The target is a sulfhydryl oxidase from pithoviruses, or possibly one domain of it. Enzymes of this family form disulfide bonds.

Target sequence: MCDPISTDPKKFGCGVWFSIHMLARNCKKDSDEDNFISFMNMISQTIPCKRCREHCVRFMETHKMENFKGLIDNFGNRIGLFKWSVSIHNSVNLRLGKPLVNMSDAYMIYDADIMCQDKCGTD

The binder is a nanobody, a single antibody domain with three recognition loops, CDR1 to CDR3.

Starting sequence: QVQLVESGGGLVQPRGSLRLSCAASGFTSHLIFMSWYRQAPGKEREMVSTIDVSFGSKNYSDSVKGRFTISRDNAKNTVYLHMNSLKPEDTAVYYCNAESIPNDPWGQGTQVTVSS

This is the structural model for those sequences.
């Protein structure tokens, strides 16, 4: 579970990952995917940890996001960039010896329609 | 879809060696990671080793570091697990897994048995 909002630099990473996965999960059309790619390009330049930044840049060079646009699952959902986002997260987890994120669990967690239906911020 | 076929399992003496193979077929252009997992009777499936199929970065569980080596033949979309200095506790069904699109398929598994 991601910590609530925190001023601790070690905890900002959790919020950044949340934003990455939310944007990727909820791509519904080409422009959403283009916006995600622009977002990731900006984020990769501002990661505070140099090793983390270098790792992410390397991953992005070897796994081009553009190649994951428009990929559809059996239910018509755009899953390419979402799986890409989980994969870059898992590449970091693997390097750090952390458990890998299960794709099916992550897919359900970051569905904006499920997460906030009526009263965002109240429950 | 990506399909995975494992091979190379069998019965081996302690301190022996085996080489497992996992061949990926189908739509492999979005293949990101390939991993070996194992599951001994009555235990949870555990990660053994993972390789990034594009960059070649590798990781190993502590229980196999120094004894097992993961490698990939890029031309064949095949990943190998070279298992050396085998111990009875390495006895398990070994599974190949891929992180790909649209799914993360598993192979059917190959039995490795290290006799005492």
């Amino acid at each position: 579970m991601c910590d609530p909002i925190s001023t601790d630099p070690k905890k900002f990473g959790c919020g950044v990952w949340f934003s990455i996965h939310m944007l990727a999960r909820n791509c519904k059309k080409d422009s959403d995917e283009d916006n995600f790619i622009s977002f990731m390009n900006m984020i990769s330049q501002t990661i505070p940890c140099k090793r983390c930044r270098e790792h992410c840049v390397r991953f992005m060079e070897t796994h081009k996001m553009e190649n994951f646009k428009g990929l559809i699952d059996n239910f018509g959902n755009r899953i390419g960039l979402f799986k890409w986002s989980v994969s870059i997260h898992n590449s970091v987890n693997l390097r750090l010896g952390k458990p890998l994120v299960n794709m099916s669990d992550a897919y359900m967690i970051y569905d904006a329609d499920i997460m906030c239906q009526d009263k965002c911020g109240t429950d | 879809q990506v399909q995975l076929v494992e091979s190379g399992g069998g019965l081996v003496q302690p301190r022996g060696s085996l080489r497992l193979s996992c061949a990926a077929s189908g739509f492999t252009s979005h293949l990101i990671f390939m991993s070996w997992y194992r599951q001994a009777p009555g235990k949870e499936r555990e990660m053994v080793s993972t390789i990034d199929v594009s960059f070649g970065s590798k990781n190993y569980s502590d229980s196999v570091k120094g004894r097992f080596t993961i490698s990939r033949d890029n031309a064949k979309n095949t990943v190998y697990l070279h298992m050396n200095s085998l111990k009875p506790e390495d006895t398990a069904v070994y599974y190949c897994n891929a992180e790909s699109i649209p799914n993360d398929p598993w192979g059917q598994g190959t039995q490795v048995t290290v006799s005492s």

The site is largely helical, taking in the target's F59, T62, F68, K83, S87, S91, L94 and R95, with H63, L71, G97 and L100 in nearby loops. Numbering runs sequentially along each chain and follows no antibody scheme. All structures and binding effects here are computed, and none has been tested by experiment. Each variant alters the nanobody and is compared with the working design, the best one so far.

## Variant 1: three positions in CDR2

F55→L/S57→D/K58→T changes the starting design, which the modelling cannot place reliably on the target, so the old residues have no known contacts.

Predicted binding is much stronger, and this becomes the working design. The nanobody's L55 rests against the target's F59 and T62. Its D57 grazes the target's H55, L94 and R95, and its T58 lightly meets target L94. A more negative loop may suit the surroundings of target R95, but no single substitution can take the credit.

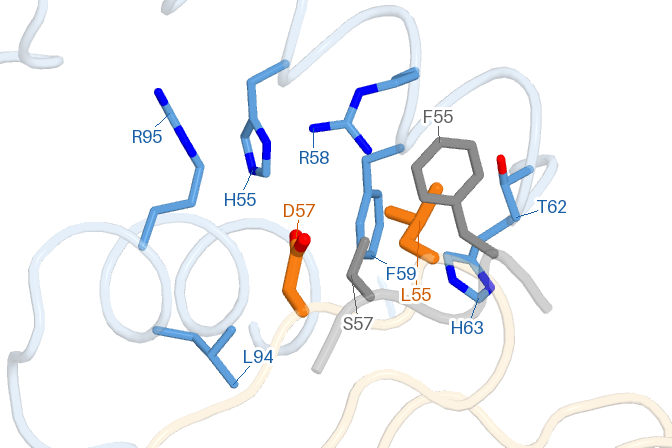
F55→L and S57→D near the target's F59, T62, L94 and R95, with old side chains gray, new ones orange and target residues blue. Here and below, any dashes link polar atoms that lie close in one sampled model; the text counts only contacts that most of the models share.

## Variant 2: positions 30, 33 and 59

In H30→M/F33→M/N59→V, the original histidine hydrogen-bonds to the backbone of target N67 and touches target F68 and L71. The phenylalanine covers the target's S87, N90, S91 and L94, and the asparagine also meets L94.

The variant scores far below the working design. Most contacts survive, but M30 lacks the hydrogen bond and M33 misses target S87. Flexible methionine may be a poor replacement for a flat ring at position 33, though the three effects cannot be separated.

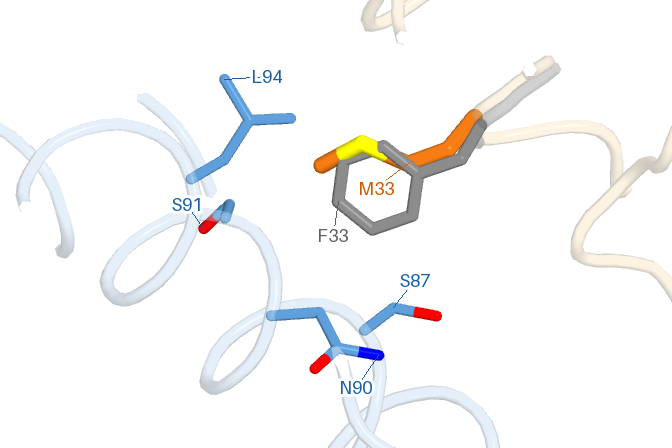
F33→M beside the target's S87, N90, S91 and L94.

## Variant 3: the aspartate at 52

D52→L replaces a CDR2 side chain that hydrogen-bonds to the target's H63.

Predicted affinity is higher, and the leucine is carried forward. It lies against target F59, while the nanobody's S54 takes over the bond to target H63 and meets target T62. The nanobody's L55 reaches target R58, and its H30 gives up its earlier contacts. Leucine probably suits this aromatic neighborhood better than a charge does, especially when serine can satisfy the histidine.

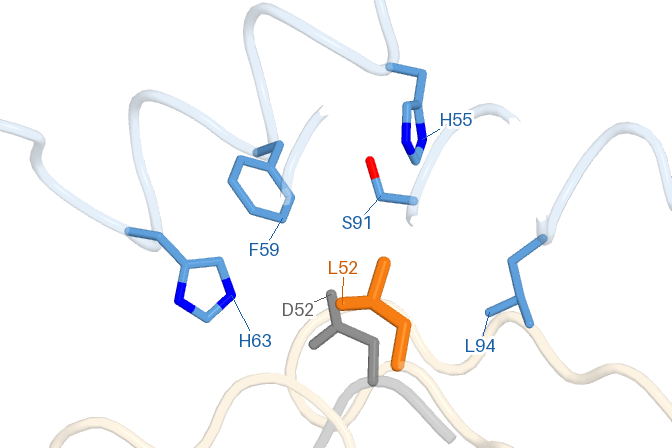
D52→L among the target's H55, F59, H63, S91 and L94.

## Variant 4: one substitution in each loop

L31→F/S54→I/D104→S alters a leucine that brushes target H63, the serine bonded to that histidine, and an aspartate that forms a salt bridge with target K83.

The combination is predicted to weaken binding greatly. The nanobody's F31 finds no lasting partner, and its I54 stays against target T62 and H63 but cannot make a side-chain hydrogen bond. The salt bridge disappears, as does a backbone bond from the nanobody's S100 to target K83. These polar losses may together explain the drop.

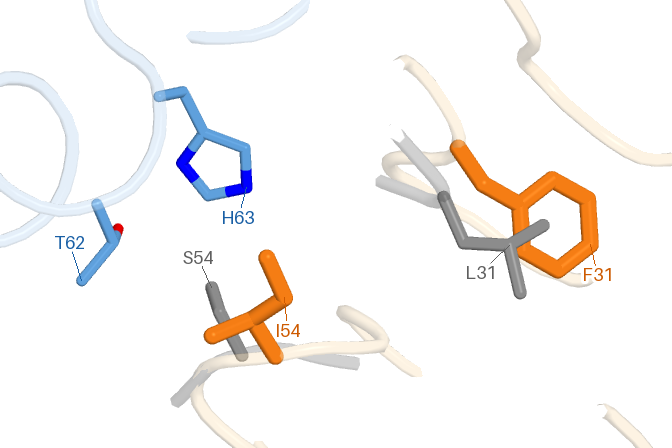
S54→I and L31→F near the target's T62 and H63.

## Variant 5: positions 52, 57 and 104

Before L52→V/D57→W/D104→Y, the leucine touches target F59. The aspartate at 57 now leans on target L94 and pairs with target R95, while that at 104 pairs with target K83.

This variant is predicted to bind worse. Valine falls short of target F59, tyrosine makes no stable contact, and tryptophan lies against the target's H55, R58 and S91. The new aromatic contacts apparently fail to repay the loss of both salt bridges and of the bond from the nanobody's S54 to target H63.

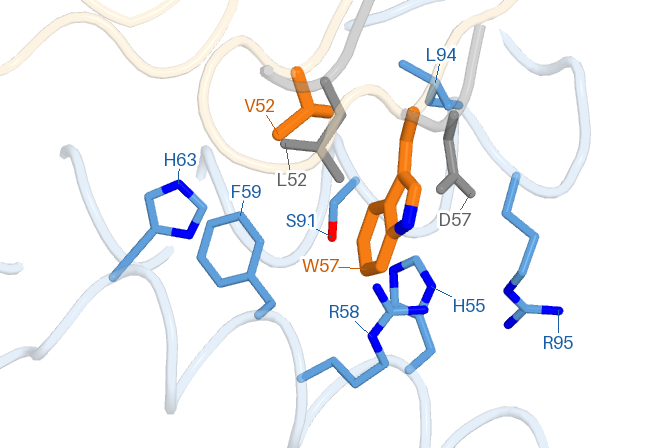
D57→W and L52→V with the target's H55, R58, F59, S91 and R95.

## Variant 6: the ring at 33

F33→N exchanges the CDR1 ring that spans the target's S87, N90, S91 and L94 for a small amide.

Predicted affinity is far lower. The asparagine holds no consistent contact and the nanobody shifts, drawing its I32 away from target F59 and H63. Although much of this patch is polar, it seems to need a broad nonpolar face laid across it, and the ring probably helps set the whole pose.

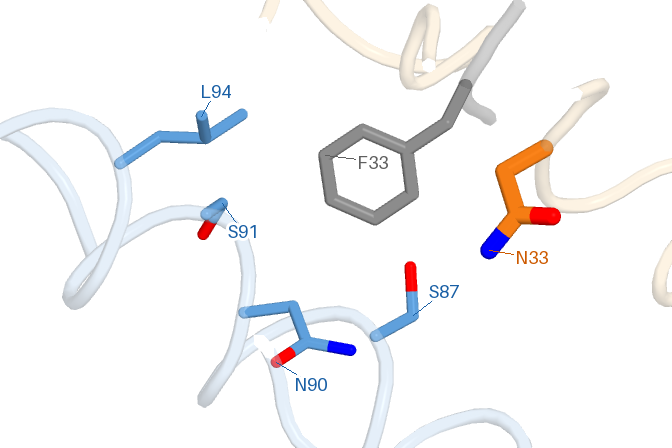
F33→N opposite the target's S87, N90, S91 and L94.

## Variant 7: the base of CDR2

T50→I modifies a threonine that touches the target's L94 and L100.

The variant scores below the working design. Isoleucine keeps target L100 but loses L94, and the nanobody's L55 leaves target R58. A greasier residue looks natural beside two leucines, yet its extra bulk may disturb how the loop sits.

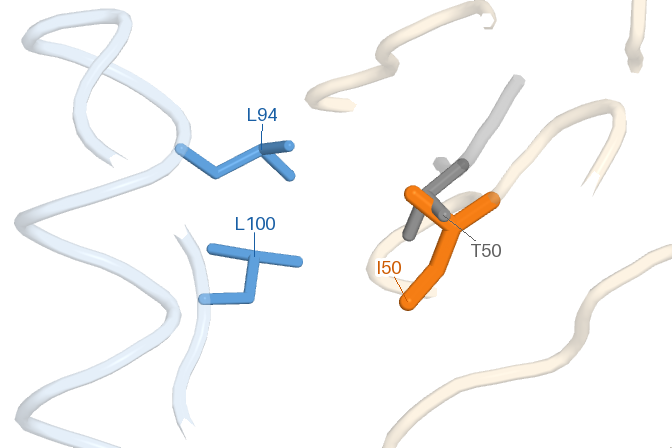
T50→I next to the target's L94 and L100.

## Variant 8: the charge at 57

D57→K reverses the charge of the residue that lies on target L94 and forms a salt bridge with target R95.

Binding is predicted to be much weaker. Lysine still touches the leucine but loses the arginine, and no other contact changes. The likely cause is that an attraction has become a repulsion between two positive side chains.

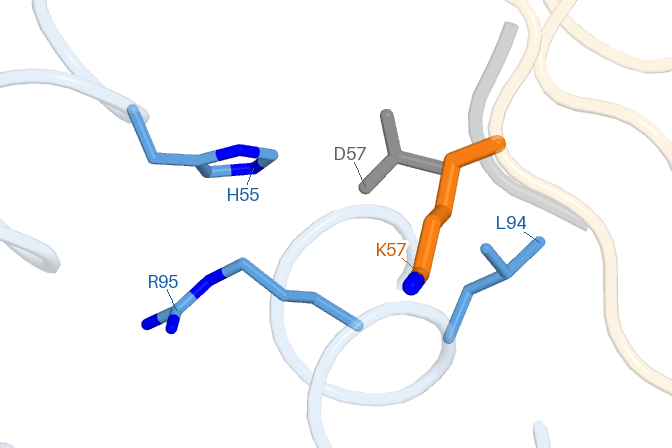
D57→K facing the target's H55, L94 and R95.

## Variant 9: the isoleucine in CDR3

I101→N puts an amide in place of a side chain nestled against the target's F68 and L71.

This is predicted to weaken binding. The asparagine settles on no target residue. The nanobody's E99 also loses its hydrogen bond to target S87, and its D104 loses the salt bridge to target K83. A nonpolar side chain here probably helps hold CDR3 where its polar groups can engage.

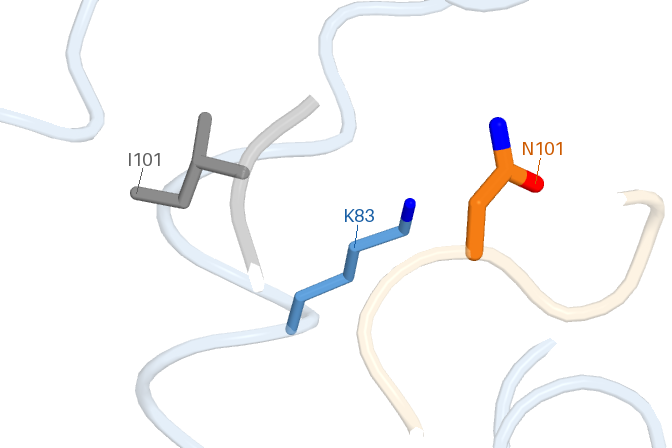
I101→N near the target's K83, with the old binder laid onto the new pose.

## Variant 10: the histidine at 30

H30→S shortens a CDR1 residue that by now touches only target N67.

Predicted affinity is essentially unchanged, and the working design stays as it is. Serine makes no persistent contact, but the nanobody's I101 picks up target N67 and its N59 bonds to the backbone of target K98. The histidine's contact appears minor or easily replaced.

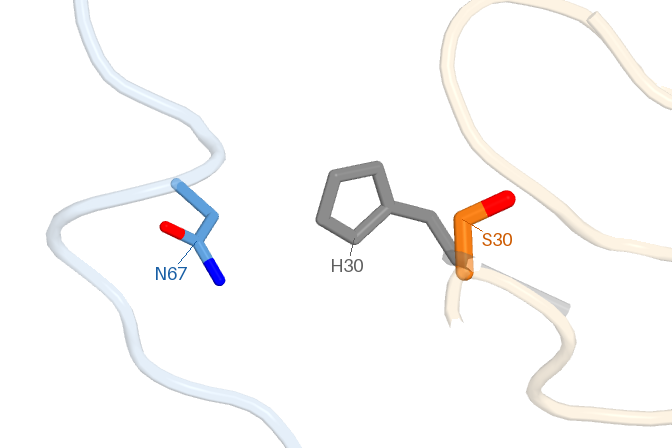
H30→S beside the target's N67.

## Variant 11: positions 31, 57 and 103

L31→F/D57→T/N103→P replaces the aspartate paired with target R95, along with a leucine and an asparagine that only skim target H63 and K83, respectively.

The result scores far below the working design. Phenylalanine remains peripheral, proline is out of contact, and threonine keeps target L94 but loses R95. The missing salt bridge is a plausible cause, as in variant 8, although proline may also constrain CDR3 unfavorably.

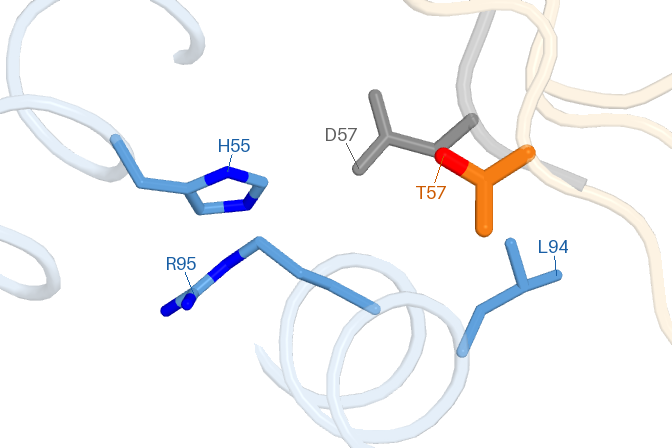
D57→T near the target's H55, L94 and R95.

## Variant 12: three positions in CDR3

In E99→D/P102→N/D104→N, the original glutamate hydrogen-bonds to target S87, the proline grazes target K83, and the aspartate forms a salt bridge with that lysine.

The variant is predicted to bind better and becomes the working design. The nanobody's D99 now supplies the salt bridge, with its N104 and N102 only brushing target K83 and L71, respectively. Its F33 also gains target L100. The lysine's partner evidently need not sit at 104 and may be better placed at 99, though the gain belongs to all three substitutions together.

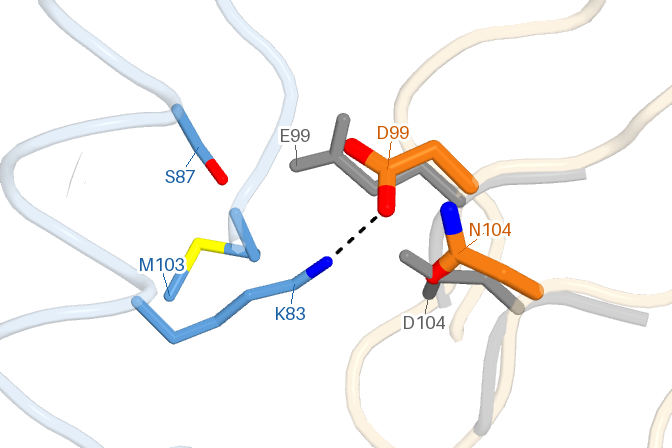
E99→D and D104→N around the target's K83, S87 and M103.

## Variant 13: positions 31, 32 and 59

L31→V/I32→V/N59→D changes a leucine that skims target H63, an isoleucine set among the target's F59, H63, F68 and S87, and an asparagine touching target L94 and G97.

Predicted binding is far weaker. The nanobody's V31 stays marginal, its V32 no longer reaches target F68 or S87, and its D59 loses target G97. Removing even one carbon from a well-surrounded side chain can leave a gap, which may be part of the cost.

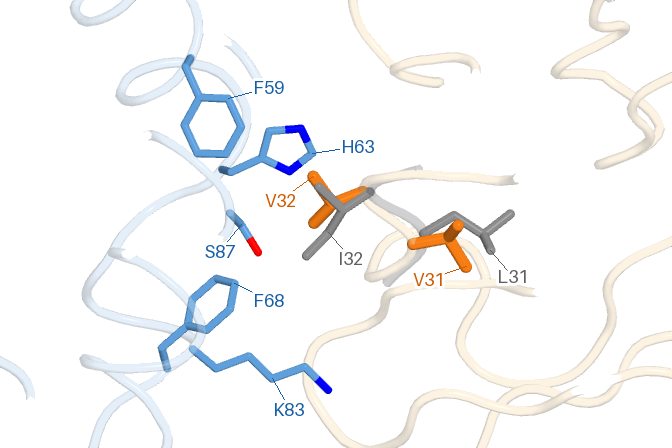
I32→V and L31→V with the target's F59, H63, F68, K83 and S87.

## Variant 14: a ring at 51

I51→F enlarges a CDR2 residue that has only glancing contact with target L94.

Predicted affinity is lower. The ring finds no partner on the target, and the nanobody's F33 loses target L100, although its L55 gains target F59. This position usually faces a nanobody's core, so added bulk may nudge the loops from within.

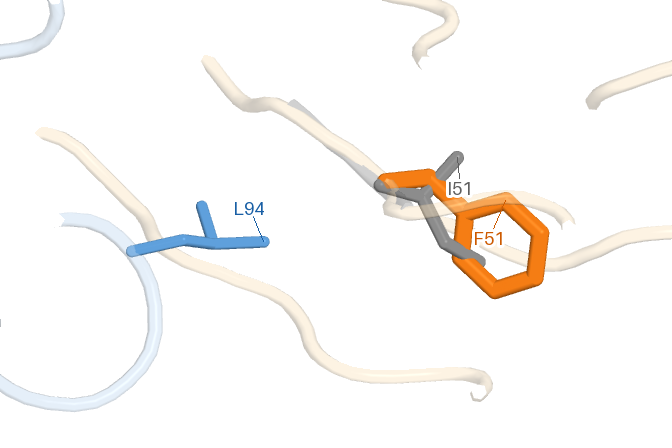
I51→F near the target's L94.

## Variant 15: the asparagine at 59

N59→T replaces the amide that lies against the target's L94 and G97.

The variant is predicted to bind worse. Threonine retains the leucine but not the glycine, and the nanobody's F33 again loses target L100. Asparagine's shape and neutral amide probably fit the edge of this target loop better, since valine and aspartate here also touch only target L94.

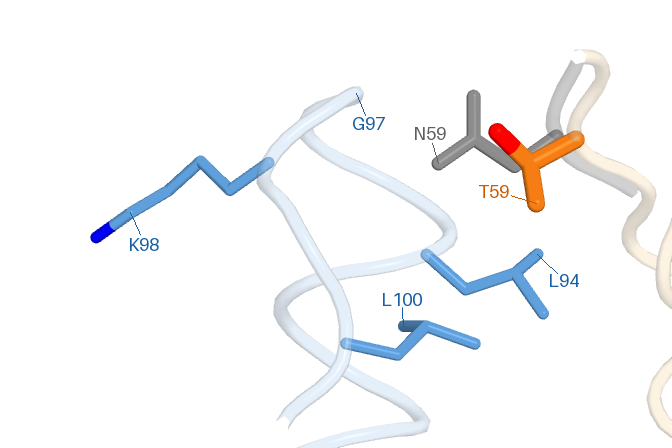
N59→T beside the target's L94, G97, K98 and L100.

## Variant 16: a valine at 51

I51→V trims the isoleucine that lightly brushes target L94.

The two designs score about the same, so isoleucine stays. Valine makes the same faint contact, and nothing else changes. Taken with variant 14, this suggests a supporting position that tolerates a small aliphatic side chain more readily than a ring.

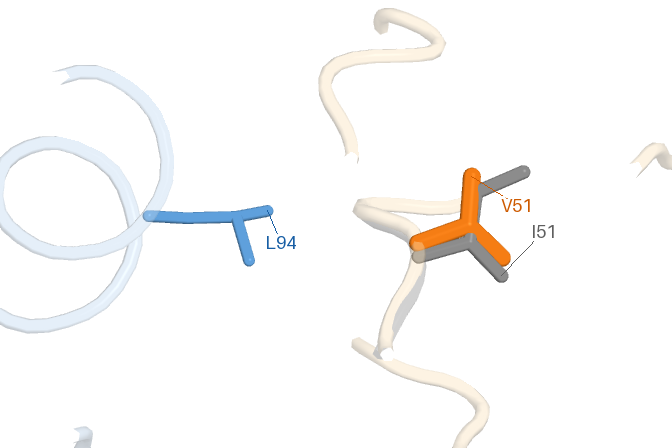
I51→V near the target's L94.

## Variant 17: positions 33, 99 and 100

F33→P/D99→E/S100→E alters the ring covering the target's N90, S91, L94 and L100, the aspartate paired with target K83, and the serine whose backbone bonds to that lysine.

Predicted affinity is much lower, and the nanobody can no longer be placed with confidence, so new contacts cannot be read. Losing the ring is a likely contributor given variant 6, but the two glutamates may share the blame.

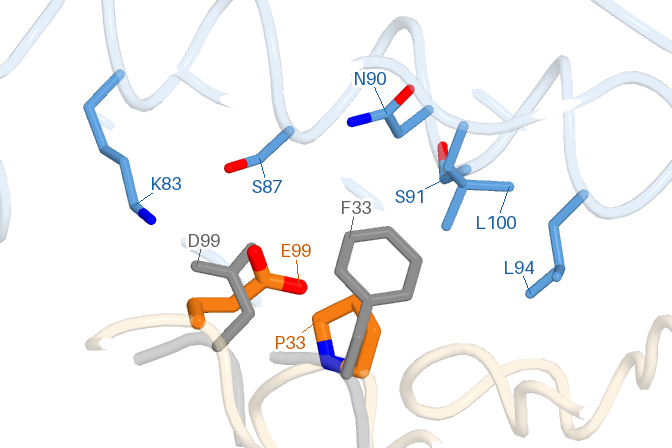
F33→P and D99→E near the target's K83, N90, S91, L94 and L100, with the variant laid onto the earlier design's pose.

## Variant 18: positions 31, 52 and 99

L31→G/L52→N/D99→H replaces the aspartate paired with target K83 and two leucines. The one at 31 grazes target H63, and the one at 52 now lightly touches the target's H55, F59, H63, S91 and L94.

These substitutions are predicted to weaken binding sharply. Glycine is out of contact, asparagine only skims target S91 and L94, and histidine gives up the salt bridge to lie against the target's L100 and N102. The nanobody's I32 also loses target F68 and S87. Lost charge pairing and a looser CDR1 may both contribute.

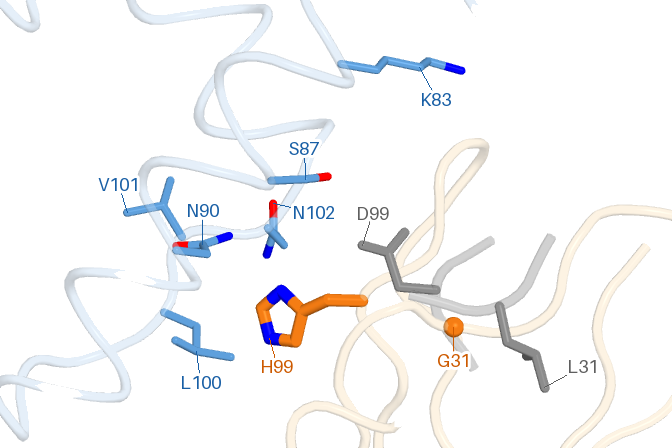
D99→H and L31→G with the target's K83, S87, N90, L100 and N102.

## What this target wants from a binder

The best design overall is variant 12, which carries D52→L/F55→L/S57→D/K58→T/E99→D/P102→N/D104→N. It is predicted to bind far better than the start, with a confidently modelled interface.

Final sequence: QVQLVESGGGLVQPRGSLRLSCAASGFTSHLIFMSWYRQAPGKEREMVSTILVSLGDTNYSDSVKGRFTISRDNAKNTVYLHMNSLKPEDTAVYYCNADSINNNPWGQGTQVTVSS

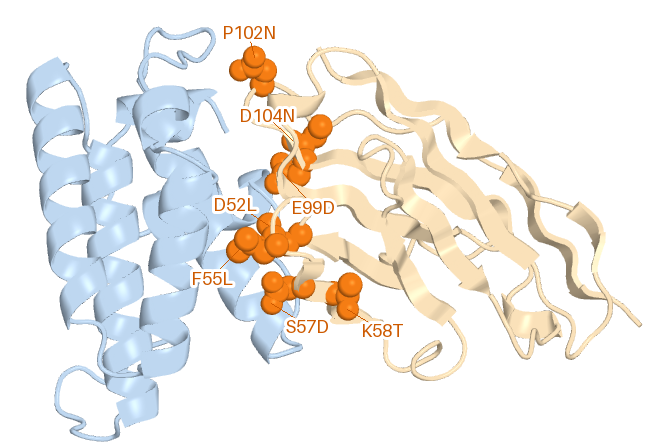
The whole final complex, with the target pale blue, the binder pale orange and side chains that differ from the start as orange spheres.

The predictions favor a nonpolar center. The nanobody's F33 lays a ring across the target's N90, S91, L94 and L100, and its I32 fills the space among target F59, H63, F68 and S87. Isoleucine at 101 meets target F68, leucine at 55 lies along target R58, and leucine is preferred to aspartate at 52.

Around that center, they favor well-placed polar groups. The nanobody's S54 hydrogen-bonds to target H63, while its D99 and the backbone of its S100 engage target K83. Aspartate at 57 sits against target L94 and R95, although its earlier salt bridge is not evident in the final model. Threonine at 50 and asparagine at 59 complete the contact around target L94. Of all these preferences, those at 33, 50, 52, 57, 59 and 101 are the firmest, because single substitutions test them.

The predictions argue against a positive charge at 57, small polar residues at 33 or 101, extra bulk at 50 or 51, and threonine at 59. Serine at 30 and valine at 51 appear tolerated, with no expected gain in binding.